Biochemist: Which surface does this antibody Fv cover on TusB, a sulfurtransferase complex subunit from a Halieaceae bacterium?

The target is: MVLHMLYGMEQLPECAALLTSADTVIVMEPATITIDSNTLSSLPCPAFALDTAALTTPDDENLPRIDVAKWVELTSRYSHSMTWR

The starting Fv is: VH: QVQLQESGPGLVKPSETLSLTCTVSGGSISSGYSLWGWIRQPPGKGLEWIGSILLEVVTSYNPSLKSRVTISVDTSKNQFSLKMNSMTAADTAVYYCARFSLARGDDDDDDDDDGLNYWGQGTLVTVSS VL: QSALTQPPSVSGAPGQRVAISCTGSSANFGPGNNLHWYQQLPRTAPKLLIYGDSNRPSGVPDRFSGSQSGTSASLVITGLQPEDEADYFCQSLLIQRLITVFGTGTKVTVL

Predicted starting complex, target first:
């Protein structure tokens, strides 16, 4: 189980190539990152957007939000993490 | 081998809060990588997803119900619960708890139980004055 | 999140083949999604019939089969038997967003 923290769209192809169904992706800067619907639907695992004050209104096709407190708790459930910058 | 059992009141007055509990046996609610969810079915009608919880941490709710629904977990009792505020006659339904597997549904899952989704037997909740 | 569309009813004589469609959007039927089928006998909980598009759990007869193509899935019952008279529901789990969507349901009648 690996928690993937994605900071840039340029890294998404490499990140996606390593994903398993036991992994989770968090989009760390969702105000600057947009994942299209086709790419999102191809991911084998859950994906979340980190909810910061910069987010105002997600549409229904956007990732479910996770606040900072939930993000911290989620990190305790994974023995490994990867950061993609 | 995982079994789910709903418990709670069968009758709720209008405007009150429904509280239901799902007790899980034959497995741990905190083990594995599964969604634990609540579904309802009005008499003679289809199934409506209410909401789910992943890893005891992340909830997802049906947008039409989100404003009045809360799902929580008590790992010490191996239970998860539904609270639904402001009940009306339209909320009369059979309420089910369920486990949904996140597996892709291919055959390379060595550990399982056929990648199965499990449902409780359901509990009828009637909203009446 | 619209429900998945199923025909309200289908019927067949014993021994015949019936097919139930389940239609949605491309979001419901991508490679990252799980599609399941349930059988619901009167006054009982739904029972898993097909998981992951086409897999049968132990104990489900091989006359039940599932398939998916494009934005549509199909449950096929061959050799229809009287005990197959039930309601059938499809379910899409949008794993990336943790959203569950059920089909509108299909009543199968055995003539």
């Amino acid at each position: 189980m690996v928690l993937h923290m994605l900071y840039g769209m340029e890294q998404l192809p490499e990140c996606a190539a390593l994903l398993t169904s036991a992994d989770t992706v968090i989009v760390m800067e969702p105000a600057t990152i947009t994942i299209d619907s086709n790419t999102l639907s191809s991911l084998p695992c859950p994906a979340f957007a980190l909810d910061t004050a910069a987010l105002t209104t997600p549409d229904d096709e956007n990732l479910p939000r996770i606040d900072v407190a939930k993000w911290v708790e989620l990190t305790s459930r994974y023995s490994h993490s990867m950061t993609w910058r | 081998q995982v079994q789910l059992q709903e418990s709670g009141p069968g009758l709720v007055k209008p405007s009150e809060t429904l509280s239901l509990t799902c007790t899980v046996s034959g497995g741990s609610i905190s083990s594995g990588y599964s969604l634990w969810g609540w579904i309802r079915q009005p008499p003679g009608k289809g199934l409506e997803w209410i909401g789910s919880i992943l890893l005891e941490v992340v909830t997802s709710y049906n947008p039409s119900l989100k404003s009045r629904v809360t799902i929580s977990v008590d790992t010490s009792k191996n239970q998860f619960s539904l609270k639904m505020n402001s009940m009306t006659a339209a909320d009369t339904a059979v309420y089910y708890c369920a486990r949904f597997s996140l597996a892709r549904g291919d055959d390379d899952d060595d550990d399982d139980d056929d990648g199965l989704n499990y449902w409780g037997q359901g509990t009828l909740v009637t909203v009446s004055s | 999140q619209s429900a998945l569309t199923q025909p309200p009813s289908v019927s067949g004589a014993p021994g015949q083949r019936v097919a139930i469609s389940c239609t949605g959007s491309s979001a419901n039927f991508g490679p990252g999604n799980n599609l399941h089928w349930y059988q619901q006998l009167p006054r009982t909980a739904p029972k898993l019939l097909i998981y992951g598009d086409s897999n049968r759990p132990s104990g489900v007869p091989d006359r039940f089969s599932g398939s998916q193509s494009g934005t549509s899935a199909s449950l096929v019952i061959t050799g229809l038997q009287p005990e197959d008279e039930a309601d059938y529901f499809c379910q899409s789990l949008l794993i990336q967003r943790l959203i569950t969507v059920f089909g509108t349901g299909t009543k199968v009648t055995v003539l």

Structural biologist: It covers the strand carrying A47 and F48, nearby loops, and helices around S41 and R77. Every structure here, and every gain, loss or tie, is computed rather than measured. Numbering is sequential along each chain, and residues without a heavy-chain or light-chain label are the target's.

Biochemist: Light-chain Q96 rests against L40, S41 and L43 and hydrogen-bonds to the backbones of S41, L43 and A47. What does light-chain Q96L do to the interaction?

Structural biologist: It is predicted to loosen it. No reliable pose emerges, so I can only suggest that branched leucine fits poorly there.

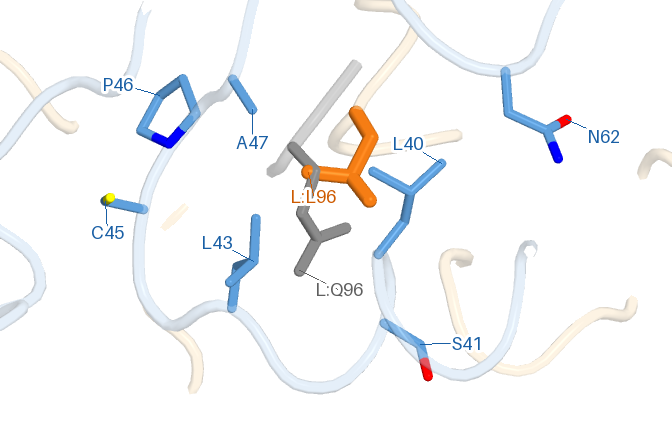
Light-chain Q96L near L40, S41, L43 and A47, with the old side chain gray, the new one orange and target residues blue. Dashes in these pictures mark polar contacts in a single prediction; only those that persist from model to model count as bonds in the text.

Biochemist: Light-chain I95 grazes L43 through P46. Does light-chain I95W improve affinity?

Structural biologist: No, predicted affinity is steady, and the starting design stays. Tryptophan only brushes P46, and light-chain R97 loses its hydrogen bond to N62. The extra bulk apparently finds little to grip.

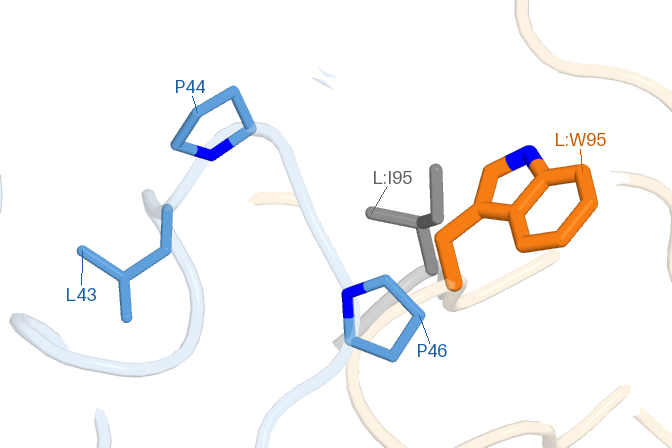
Light-chain I95W beside L43, P44 and P46.

Biochemist: Heavy-chain L54 skims P46, heavy-chain L55 contacts R77 and Y78, and heavy-chain V58 lies against F48. Evaluate heavy-chain L54D, L55V and V58E together: better, worse or equivalent?

Structural biologist: A far worse predicted binder, with no dependable pose. Two new carboxylates facing a nonpolar patch may be costly to bury, though no substitution is isolated.

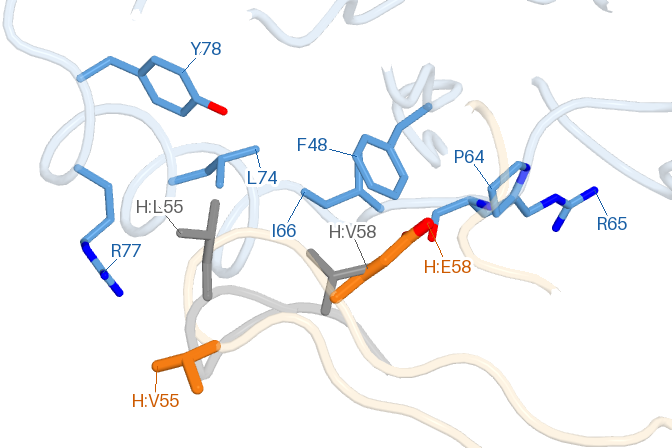
Heavy-chain L55V and V58E laid onto the earlier design's pose, near F48, R77 and Y78.

Biochemist: Light-chain Q96 sits by L40, S41 and L43, while light-chain R97 touches P64 and bonds to the N62 backbone. Rate light-chain Q96A plus R97N as positive, negative or null for affinity.

Structural biologist: Strongly positive in the prediction, making this the running best. Alanine keeps the L40 and L43 packing and the A47 backbone bond, and asparagine keeps arginine's contacts. Heavy-chain L54 now meets P46, and light-chain L94 meets L40. Together, the smaller side chains may let the loop seat better.

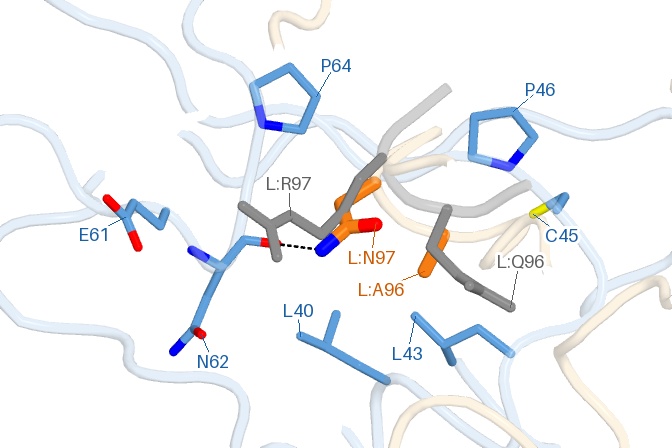
Light-chain Q96A and R97N with L40, L43, N62 and P64.

Biochemist: Heavy-chain G32 has no lasting target contact. Would swapping the running best for the heavy-chain G32F variant improve our hit?

Structural biologist: Yes, a predicted improvement, and it carries forward. The ring settles against R77 and Y78, probably burying enough surface to outweigh a lost hydrogen bond between heavy-chain Y33 and T24.

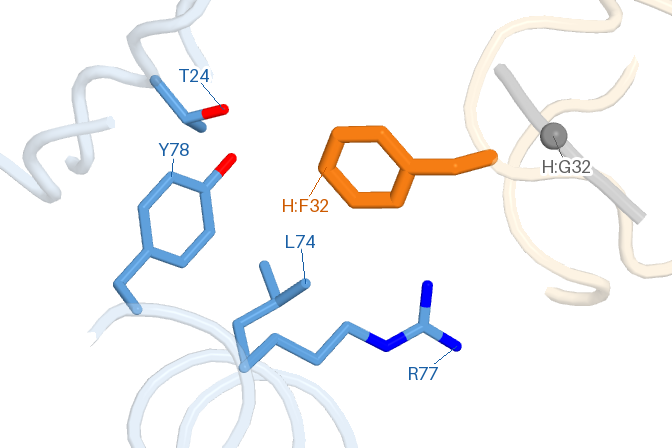
Heavy-chain G32F near R77 and Y78, with the old binder laid onto the new pose.

Biochemist: Heavy-chain Y33 now only brushes A22. Predict the consequence of heavy-chain Y33N for target engagement.

Structural biologist: Stronger engagement is expected, so it is kept. Asparagine makes no stable contact, but heavy-chain R104 gains packing with P46 and hydrogen bonds to T24 and the D23 backbone. Removing the ring may give that arginine room.

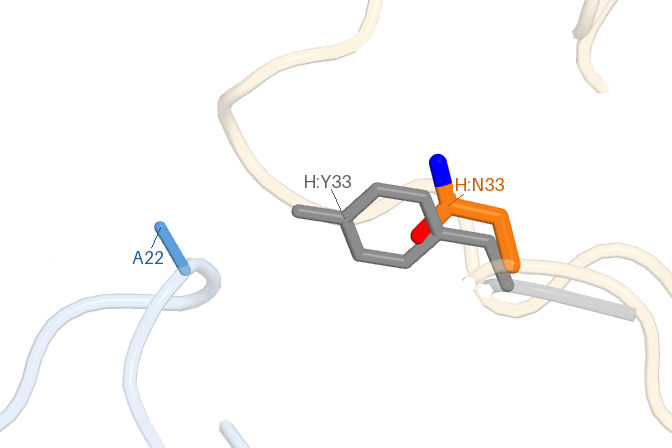
Heavy-chain Y33N beside A22.

Biochemist: Heavy-chain V57 touches K70, heavy-chain T59 grazes P64, and light-chain A96 contacts L40, L43 and A47. Say what heavy-chain V57I and T59I with light-chain A96P do to the interaction.

Structural biologist: They loosen the modelled interaction greatly. Heavy-chain I57 adds E73, L74 and R77, heavy-chain I59 drifts off the target, and proline retains alanine's packing. However, heavy-chain L55 leaves F48 and L74, and heavy-chain E56 loses a salt bridge to K70. Rigid proline might strain its loop, but the blame cannot be apportioned.

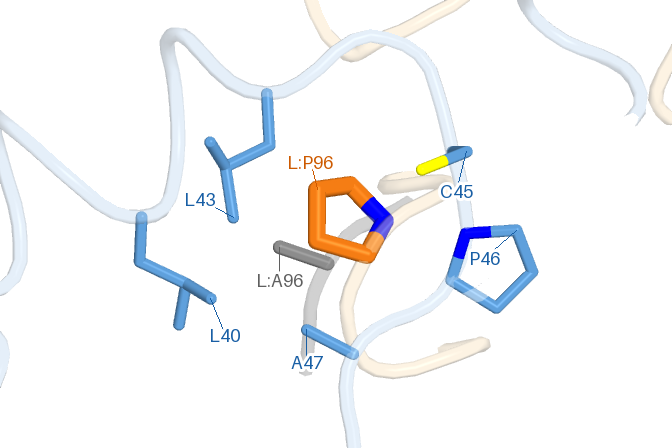
Light-chain A96P with L40, L43 and A47.

Biochemist: Heavy-chain F32 lies against M1 and Y78, light-chain L94 against L40 and S41, and light-chain N97 skims L40 and N62 through P64. Does heavy-chain F32G with light-chain L94D and N97Q improve affinity?

Structural biologist: No, predicted affinity drops sharply, and the pose is uncertain. Losing the useful ring and putting a charge beside L40 could both contribute.

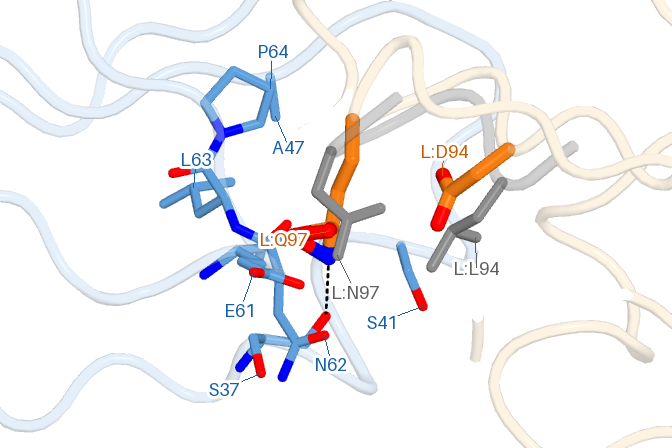
Light-chain N97Q and L94D near S41, N62 and P64.

Biochemist: Heavy-chain V58 touches F48, P64 and I66, light-chain G32 shares a backbone bond with S41, and light-chain A96 nestles against L40 and L43. Is heavy-chain V58F with light-chain G32Q and A96W better, worse or equivalent?

Structural biologist: Far worse, as computed. Phenylalanine extends to T24, I26 and L74, and tryptophan to S37, N62 and L63. Yet glutamine loses the S41 bond, and heavy-chain L54 and L55 come off F48. The large rings may displace their neighbours.

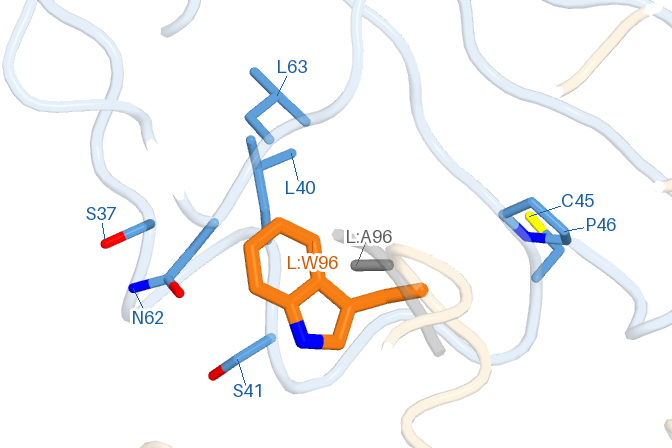
Light-chain A96W among S37, L40, S41, N62 and L63.

Biochemist: Heavy-chain F100 makes no consistent target contact. How do you rate heavy-chain F100I for affinity?

Structural biologist: Strongly negative, the prediction says. Isoleucine also stays off the target, but heavy-chain R104 loses its bonds to D23 and T24, and heavy-chain E56 its bridge to K70. The phenylalanine may support the binding loops from within.

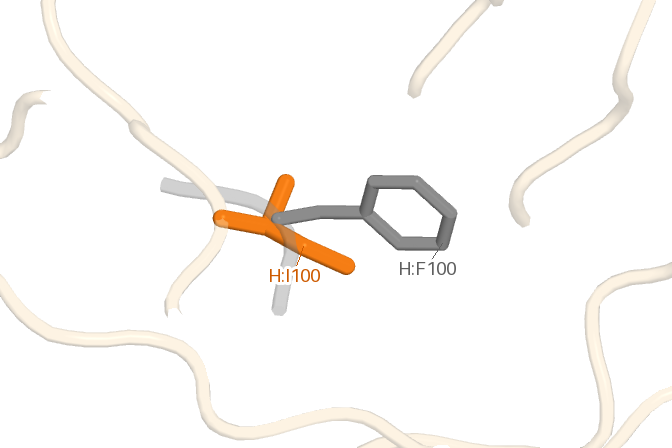
Heavy-chain F100I, with no target residue close enough to draw.

Biochemist: Heavy-chain E56 pairs with K70, light-chain L94 touches L40 and S41, and light-chain L98 touches P64. Would heavy-chain E56S with light-chain L94R and L98Q improve on the running best?

Structural biologist: Yes, a modelled improvement, and all three carry forward. The pose shifts: serine hydrogen-bonds to R77, arginine to the side chain and backbone of S41, and glutamine lies against F48. Heavy-chain N33 gains bonds to S21 and A22, while heavy-chain R104 loses its D23 bond. Better polar pairing may explain the joint gain.

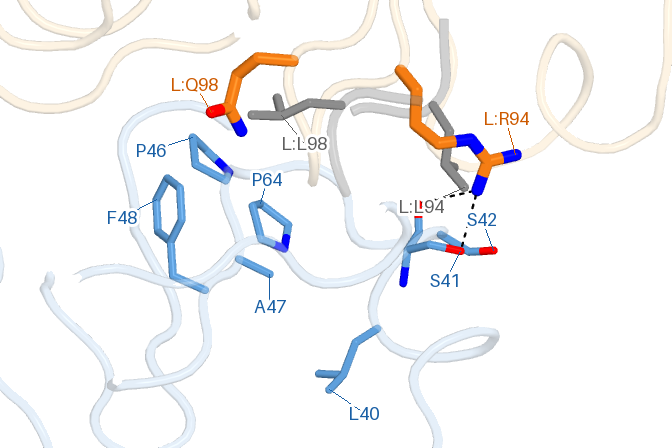
Light-chain L94R and L98Q with S41, F48 and P64.

Biochemist: Heavy-chain L102 rests on P46. What consequence do you predict for heavy-chain L102Y?

Structural biologist: Probably no change in modelled engagement, so leucine stays. Tyrosine keeps P46 and adds S21, a contact that seems to offer little.

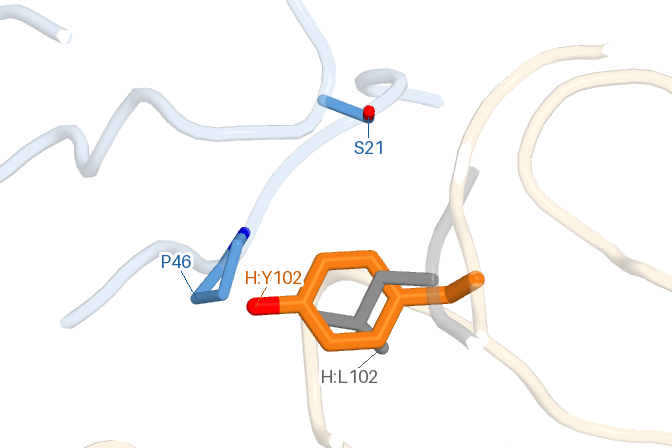
Heavy-chain L102Y beside S21 and P46.

Biochemist: Heavy-chain N33 bonds to S21 and A22, heavy-chain S56 to R77, and light-chain R94 to S41. What do heavy-chain N33Y and S56W with light-chain R94T do to the interaction?

Structural biologist: They are predicted to loosen it severely. Tyrosine touches A22, tryptophan grazes R77 and threonine touches S41, all without those hydrogen bonds. Heavy-chain L55 also loses its R77 bond and Y78 packing. These losses probably add up.

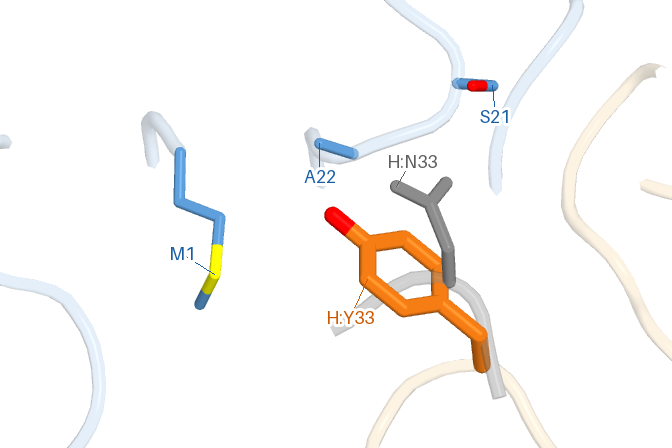
Heavy-chain N33Y near M1, S21 and A22.

Biochemist: Given that heavy-chain S56 bonds to R77, does heavy-chain S56N alone improve affinity?

Structural biologist: No, computed affinity holds steady, and serine remains. Asparagine merely brushes R77, but the backbone of heavy-chain S30 picks up a bond to it, perhaps compensating.

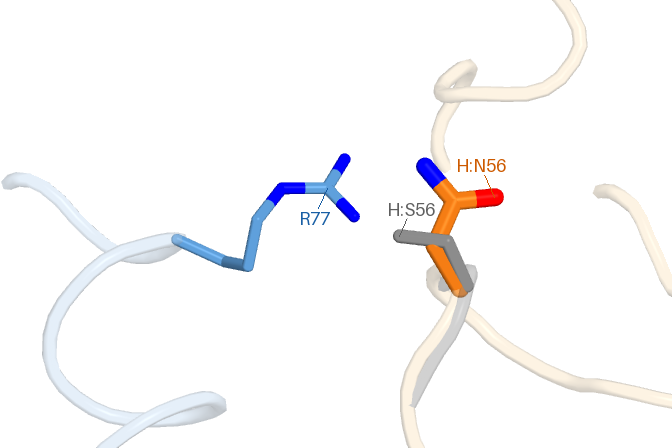
Heavy-chain S56N beside R77.

Biochemist: Light-chain G32 skims S42 and L43, while light-chain N97 bonds to the E61 backbone and touches P64. Evaluate light-chain G32I plus N97K.

Structural biologist: A worse binder, by prediction. Isoleucine meets S42, and lysine keeps P64 but drops the E61 bond. Light-chain R94 loses its bonds to S41, and heavy-chain S56 its bond to R77. The added bulk may disturb that network.

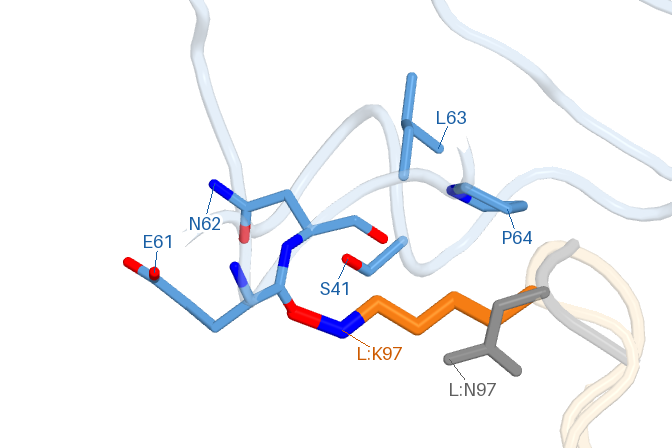
Light-chain N97K near E61, N62 and P64.

Biochemist: Which design is best overall?

Structural biologist: The one with heavy-chain G32F, Y33N and E56S and light-chain L94R, Q96A, R97N and L98Q. It is predicted to bind far better than the start, with a confidently modelled interface.

Its sequence is: VH: QVQLQESGPGLVKPSETLSLTCTVSGGSISSFNSLWGWIRQPPGKGLEWIGSILLSVVTSYNPSLKSRVTISVDTSKNQFSLKMNSMTAADTAVYYCARFSLARGDDDDDDDDDGLNYWGQGTLVTVSS VL: QSALTQPPSVSGAPGQRVAISCTGSSANFGPGNNLHWYQQLPRTAPKLLIYGDSNRPSGVPDRFSGSQSGTSASLVITGLQPEDEADYFCQSLRIANQITVFGTGTKVTVL

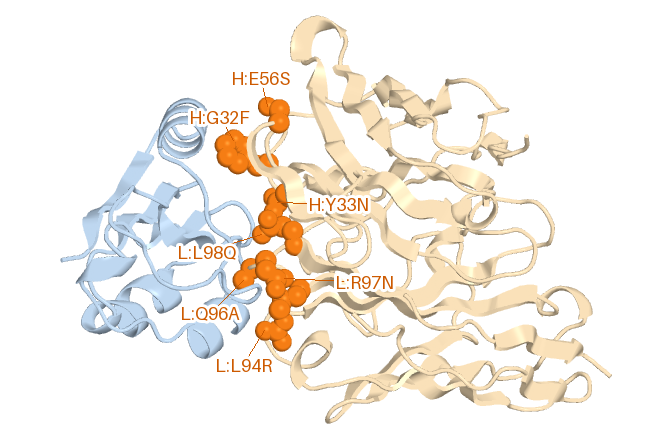
The whole final complex, with the target pale blue, the binder pale orange and side chains that differ from the start as orange spheres.

Biochemist: So what does this target want from a binder?

Structural biologist: The predictions favor a core of moderately sized hydrophobic side chains, with heavy-chain L54, L55, V57 and V58 covering P46, F48, I66, L74 and Y78. They favor phenylalanine at heavy-chain 32, against M1 and Y78, and at heavy-chain 100, even without target contact. Small light-chain A96 suits the backbone pairing with A47.

Around that core they favor hydrogen-bonding side chains: heavy-chain N33 for S21 and A22, serine or asparagine at heavy-chain 56 near R77, light-chain R94 for S41 and light-chain N97 for E61. They disfavor acids facing the nonpolar patch, leucine, proline or tryptophan at light-chain 96, and bulk at light-chain 32, although much of this rests on substitutions made in combination.